The target was a bacterial 8-oxo-dGTP diphosphatase.

Target sequence: MKNIEAVAAVIMQGGRVFCAQRKDEGETARLWEFPGGKIEAGETHSQALEREIREELEAGISVEDFIMTVSYQYVHFNLTMHAYRCRLTSGEIVLREHLESRWLAADELDSLPWAPADLPIVARAKELLEREGSSADDGIVTR

Starting minibinder sequence: MRLTPAERRLLEAVVREFRRQLEAGEPRPVESYFTEDSELIFRVVLVPRREGGRLVRVPVIAFNPDVSPAFIEALQRRLREDVEEVEAARR

Here is the predicted structure of the unmutated complex.
Amino acid sequence: MKNIEAVAAVIMQGGRVFCAQRKDEGETARLWEFPGGKIEAGETHSQALEREIREELEAGISVEDFIMTVSYQYVHFNLTMHAYRCRLTSGEIVLREHLESRWLAADELDSLPWAPADLPIVARAKELLEREGSSADDGIVTR
Amino acid sequence: MRLTPAERRLLEAVVREFRRQLEAGEPRPVESYFTEDSELIFRVVLVPRREGGRLVRVPVIAFNPDVSPAFIEALQRRLREDVEEVEAARR
Repeated sequence: MKNIEAVAAVIMQGGRVFCAQRKDEGETARLWEFPGGKIEAGETHSQALEREIREELEAGISVEDFIMTVSYQYVHFNLTMHAYRCRLTSGEIVLREHLESRWLAADELDSLPWAPADLPIVARAKELLEREGSSADDGIVTR
Repeated sequence: MRLTPAERRLLEAVVREFRRQLEAGEPRPVESYFTEDSELIFRVVLVPRREGGRLVRVPVIAFNPDVSPAFIEALQRRLREDVEEVEAARR
């Protein structure tokens, strides 16, 4: 049984999160995801994220907080995926691998057909977006 | 694959709670457990997948990084087995 280790970027900006539609191939064809990919030998998670986002989106990111690890067993391999909160730092996003992209608010995230491994991450992203909109730094509403 | 005694205890606790929720028909994920002064979070989502000619449900496990790869592999195996057993009994 093969084990594949990957990273995913939860890119948050202006109360929204960046979502991308996978290509029309493979088990997760046309499903939505947070962009990322396999960790290559010798890379840290941050290095893998920065490389994948530059390759897939022609953009730079700052890798910030760890969110969670997801384990999902595909038919032919096990996936372990580490999700991080990220911020866009440079570049105009150009989709090199994805069919479509959207910047969505928390209450819009459930409208997309998500890849299975991304589902727990979607739930957390909603919490993070809602918390930032009502955080103590905002001074408006608690929790 | 070797688990520490603490990991074995946690595994059995999580599996027991998951099995209880599964048999009750509740969609709630397993949420959290404590080890001394830290909280370990486990969230499980069951996703339908067609394998051959039948529909099975496969666990998606989200967790913080405080557990070993061996623990997650064991948990995946145990949850998958429990789902199959419970669903077979319903046929």

All structures were computer models, and every effect on binding was predicted from them rather than measured.

The first variant carried the binder edit P65->E, and its predicted engagement with the target intensified. The loop proline had rested against target F66, whereas the glutamate only grazed it, so the contacts did not explain the gain. This variant became the parent sequence, the best design so far and the basis for further edits.

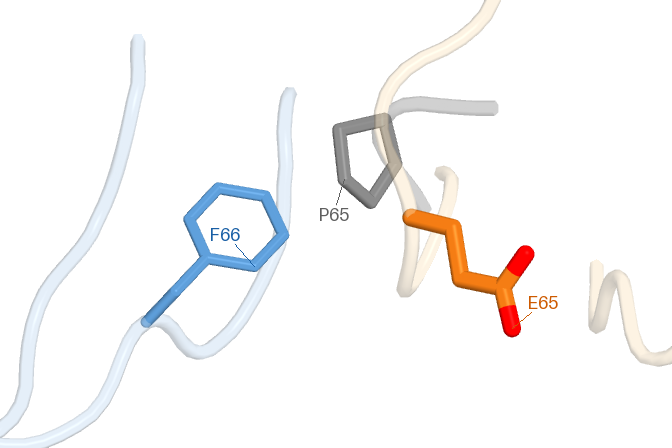
P65->E is shown beside target F66, with the old side chain in gray, the new one in orange and the target in blue. In every panel, a dashed line is a polar contact in that particular model; the text follows the consensus of the predictions, so the two can differ.

V60->A rendered the binder more potent than the parent sequence in the predictions. On binder strand 3, valine had touched target Y72, P116 and P120; alanine kept Y72 and P120. On strand 2, binder V45 gained contact with target L119, and binder V47 with target Y72, suggesting that the smaller side chain let the sheet settle closer. The edit was kept.

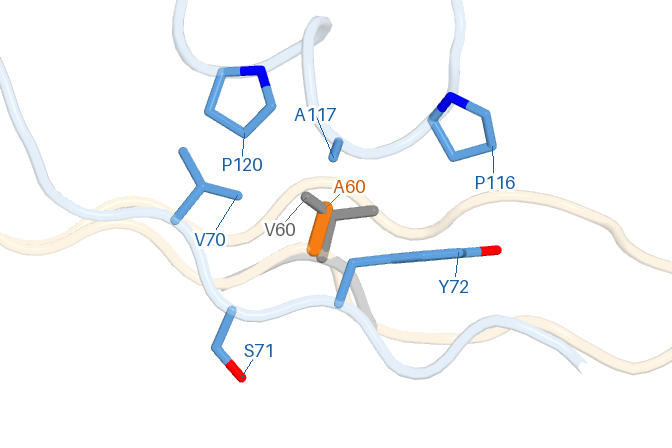
V60->A is shown among target Y72, P116 and P120.

With A60->V and F63->H together, computed affinity seemed about the same as that of the parent sequence. The restored valine regained target P116, and histidine, also on strand 3, added packing against target T69 while preserving the backbone hydrogen bond to it. However, binder V45 lost target L119, and binder Q76 lost its hydrogen bonds to target S71. Gains and losses may have cancelled, and the parent sequence stood.

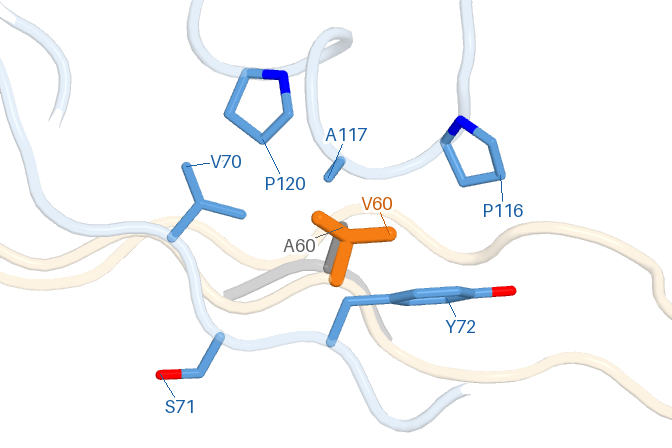
A60->V is shown with target Y72, P116 and P120.

With R80->E, affinity was expected to decrease. Arginine on binder helix 2 had hydrogen-bonded to target Q73, which the shorter glutamate scarcely reached. Binder R49 also lost its hydrogen bond to target Y72 and its contact with target Y74, and binder Q76 its bond to the backbone of target S71. The shorter reach or reversed charge may have been responsible. The edit was dropped.

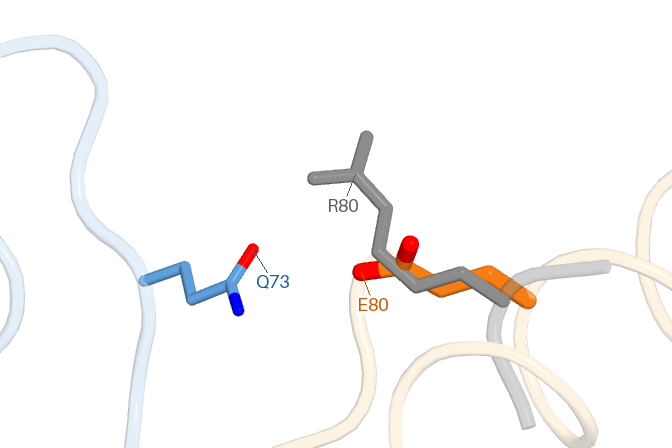
R80->E is shown next to target Q73.

For predicted binding, the pair R43->E and V58->G was very harmful. In the parent sequence, R43 on strand 2 formed a salt bridge with target E127, and V58 on strand 3 lay against target Y72. The variant could not be placed reliably on the target. Repulsion between glutamates and the loss of packing at a flexible glycine were both plausible causes, and the pair was discarded.

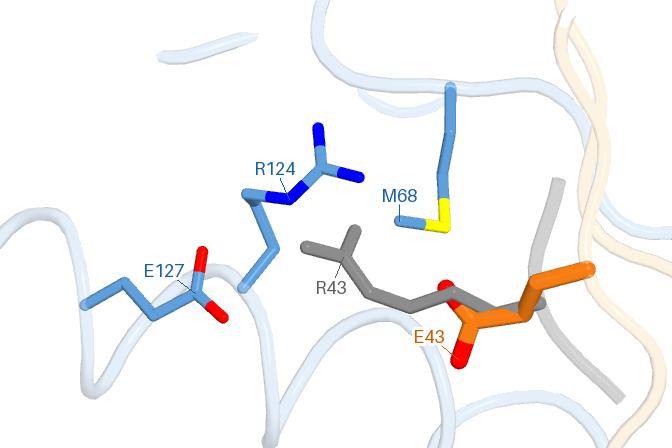
R43->E is shown with target M68, R124 and E127.

The R49->Y variant's modelled engagement faded sharply. From binder strand 2, arginine had hydrogen-bonded to target Y72 and the backbone of Q73 while lying against Y74 and V75. Tyrosine gave no dependable binding arrangement and was rejected. Its rigid ring probably could not reproduce the reach and multiple hydrogen-bond donors of arginine.

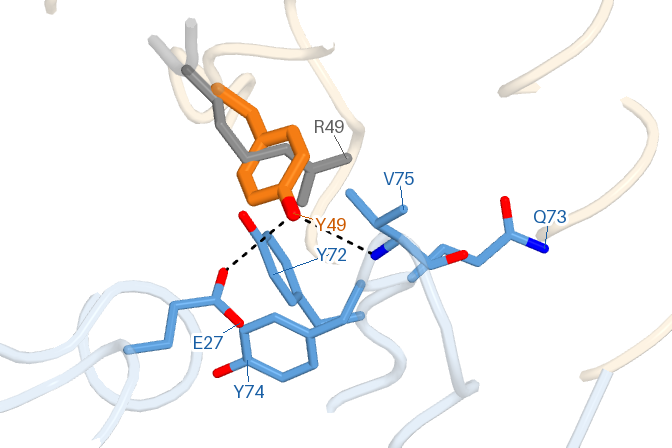
R49->Y is shown near target E27 and Y72 through V75.

R43->E combined with V47->W was predicted to leave the binder far less potent than the parent sequence. Binder V47, on strand 2, had fitted among target Y72, P116 and L119, where tryptophan may have been too bulky. Yet the arginine that paired with target E127 was also gone, and no trustworthy complex emerged, so neither edit could be blamed alone. Neither was retained.

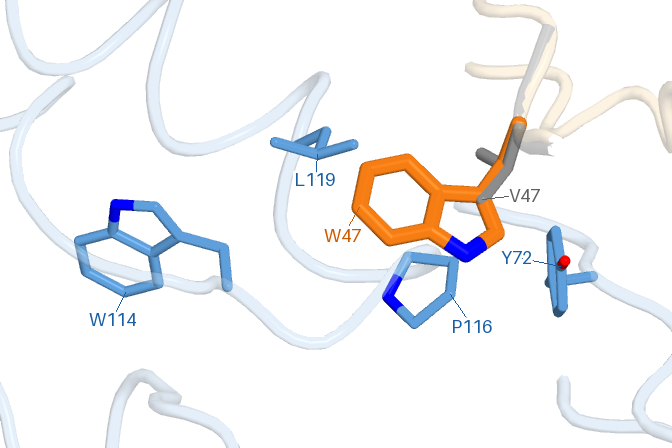
V47->W is shown among target Y72, W114, P116 and L119.

The variant with A60->T and I61->L appeared to have far lower computed affinity than the parent sequence. Binder A60 had touched target Y72 and P120, and binder I61 had shared a backbone hydrogen bond with target S71, as paired strands do. The variant's placement was uncertain. Threonine may have crowded a polar group into a snug site, or leucine, which favors strands less than isoleucine, may have loosened the pairing. Both were set aside.

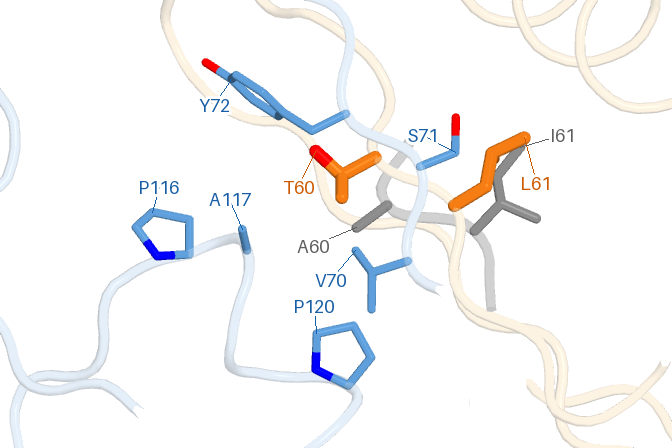
A60->T and I61->L are shown with target S71, Y72, P116 and P120.

After A62->T, predicted affinity fell steeply. The alanine methyl group on binder strand 3 had nestled against target M68 and P120, whereas threonine yielded no convincing fit. The space probably could not accept a larger, branched side chain, and alanine stayed.

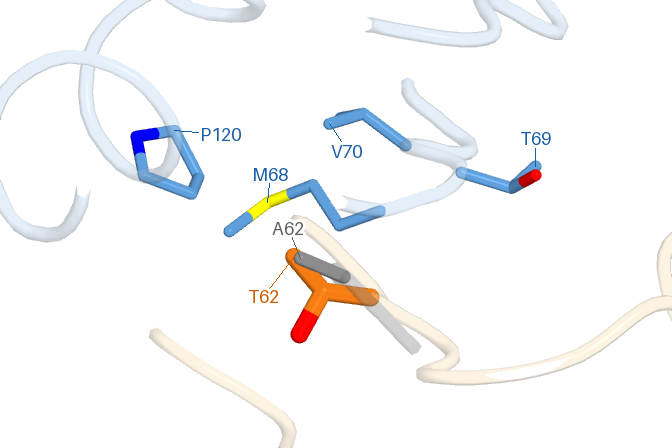
A62->T is shown with target M68, T69, V70 and P120.

R49->F was severely detrimental to modelled binding and was not kept. Phenylalanine could in principle cover target Y74 and V75, but its side chain could not replace arginine's hydrogen bonds to target Y72 and Q73. The lack of a reliable complex suggested that hydrophobic surface alone was insufficient here.

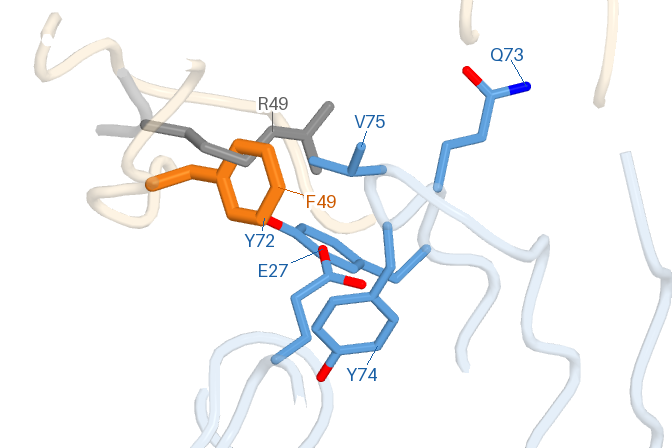
R49->F is shown beside target E27 and Y72 through V75.

The A62->Y variant's predicted engagement weakened greatly. A large ring replaced the methyl group that had met target M68 and P120, and the binder no longer took a well-defined position. As with threonine, the likely difficulty was lack of room beside the paired strands. The parent sequence was unchanged.

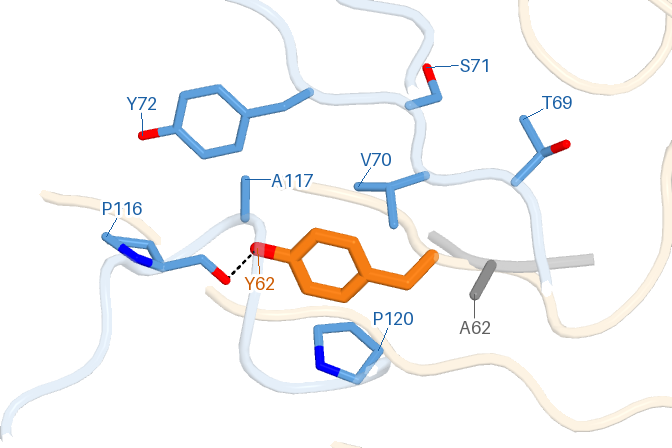
A62->Y is shown with target V70, Y72, P116 and P120.

R49->W was expected to make the binder much less potent than the parent sequence, and it too was dropped. Arginine's contacts along target Y72 through V75 gave way to an uncertain placement. Three aromatic residues had now fared alike, implying a need for arginine's flexibility, charge or hydrogen bonding.

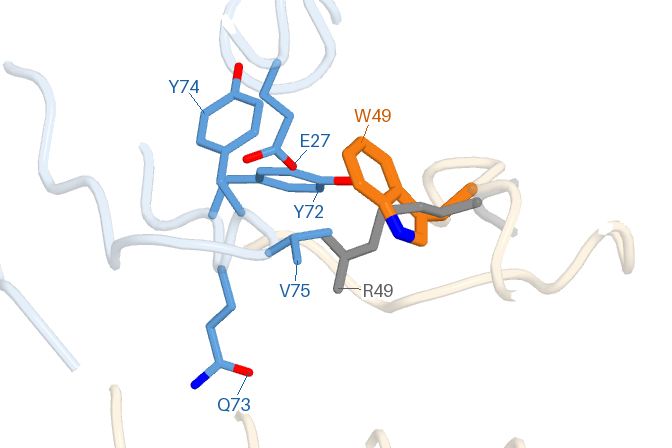
R49->W is overlaid on the earlier design's pose, near target E27 and Y72 through V75.

For P59->D, computed affinity was apparently far below that of the parent sequence. This strand 3 proline had only brushed target S71 and Y72, so its contacts did not explain why the variant lacked a credible complex. Proline may have shaped the strand, or aspartate may have brought an unwelcome charge. Proline was retained.

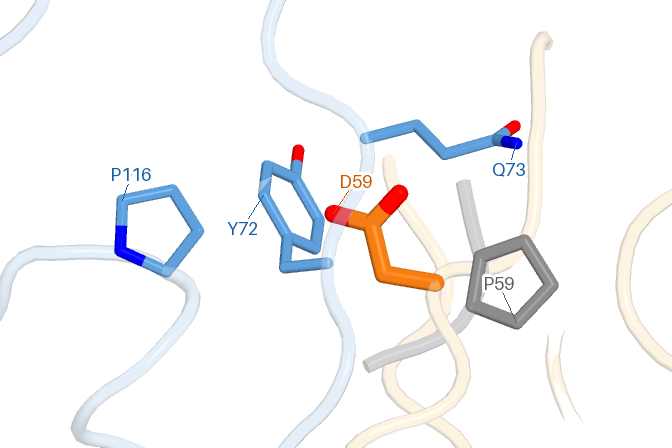
P59->D is overlaid on the earlier design's pose, with target Y72, Q73 and P116.

When E26->P and F63->H were combined, predicted affinity increased. Binder position 26 lay in a loop and made no lasting target contact before or after, although proline might have stiffened that loop. Binder H63 kept the backbone hydrogen bond to target T69 and added packing against it, while binder R43 gained target P120.

Binder R49 and Q76 lost the same contacts as in the R80->E variant, which suggested that those were dispensable. Neither edit was tested alone, so the credit could not be assigned. Both entered the parent sequence.

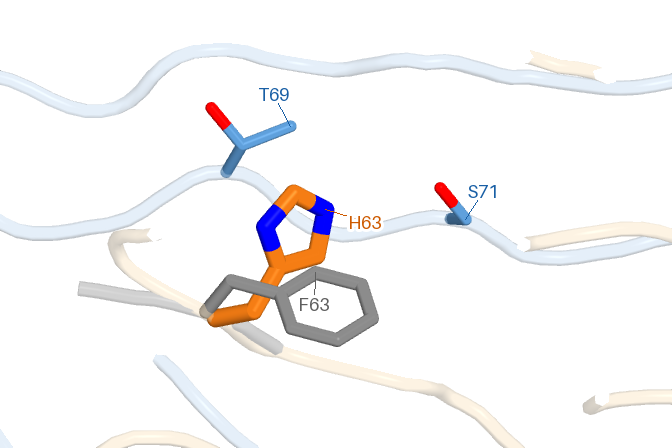
F63->H is shown with target T69 and S71.

For predicted binding, Q76->R was essentially inconsequential. Glutamine and arginine on binder helix 2 both leaned against target Q73, and the added charge apparently found no partner. The parent sequence kept glutamine.

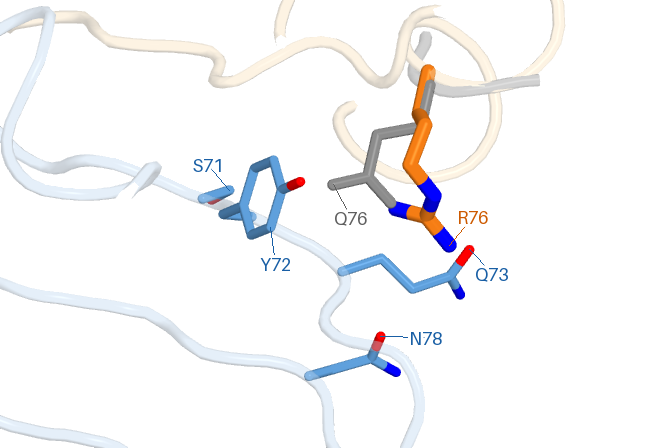
Q76->R is shown with target S71, Y72, Q73 and N78.

The R43->L variant's modelled engagement dropped markedly. Binder R43 had lain across target P120 and A123 and formed the salt bridge with E127. Leucine held no stable contact, and the binder shifted on the target. Because this edit stood alone, it suggested that the long, positive side chain helped anchor the binder. The edit was rejected.

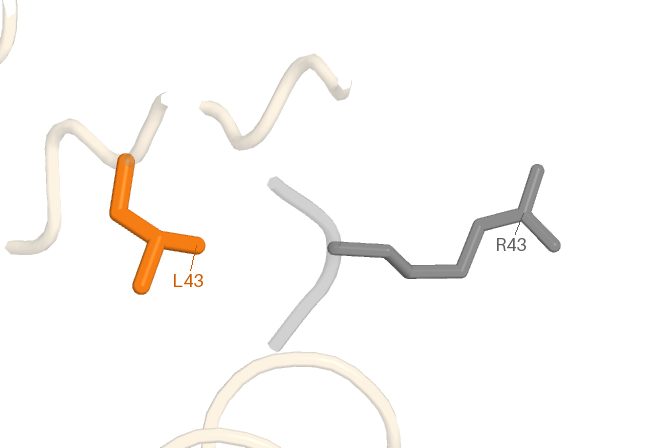
R43->L is shown with the old binder overlaid on the new pose and no target residue near enough to draw.

V45->W together with R78->I was predicted to render the binder less potent than the parent sequence. On strand 2, valine had touched target L119 and P120, but tryptophan kept only P120. Binder R43 lost its packing against target P120 and A123, although binder R49 regained its bond to target Y72. Position 78, on binder helix 2, made no persistent target contact with either side chain. Tryptophan may have displaced its neighbor R43, but an effect of R78->I on the helix could not be excluded. Neither edit was kept.

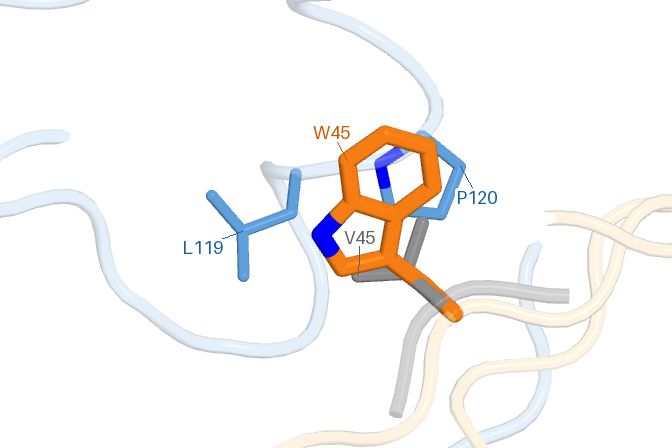
V45->W is shown with target L119 and P120.

The best design overall carried E26->P, V60->A, F63->H and P65->E. Its interface was modelled with confidence, and its predicted binding was far better than that of the starting design.

Final sequence: MRLTPAERRLLEAVVREFRRQLEAGPPRPVESYFTEDSELIFRVVLVPRREGGRLVRVPAIAHNEDVSPAFIEALQRRLREDVEEVEAARR

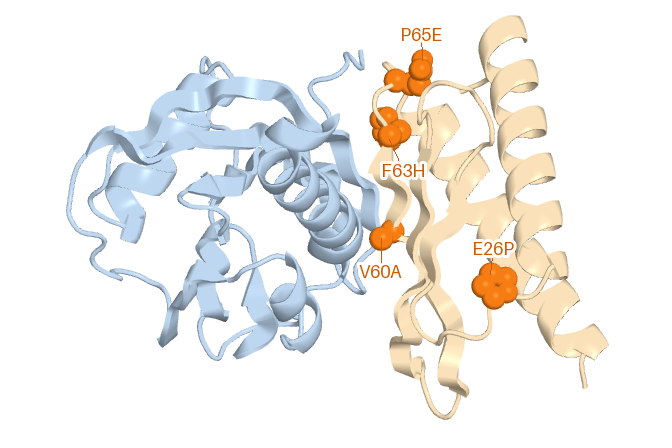
The final complex is shown with the target in pale blue, the binder in pale orange and the side chains that differ from the start as orange spheres.

The predictions favored a binder that paired strand to strand with this target, through backbone hydrogen bonds from binder I61 and H63 to target S71 and T69. Alanine suited binder positions 60 and 62, facing target M68, Y72 and P120, while valines at binder positions 45, 47 and 58 covered the hydrophobic patch of target Y72, P116, L119 and P120. Two binder arginines flanked this patch: R43 paired with target E127, and R49 reached target E27 and the backbone of Q73. In the binder's loops, E65 was favored, as was P26 in company with H63, though neither loop residue made a firm contact.

The predictions disfavored aromatic residues at binder position 49, loss of arginine at 43, larger side chains at 62, and acidic residues at 59 or 80. Tryptophan at 45 or 47, glycine at 58, threonine at 60, leucine at 61 and isoleucine at 78 also warranted caution, although each was tested only alongside another edit.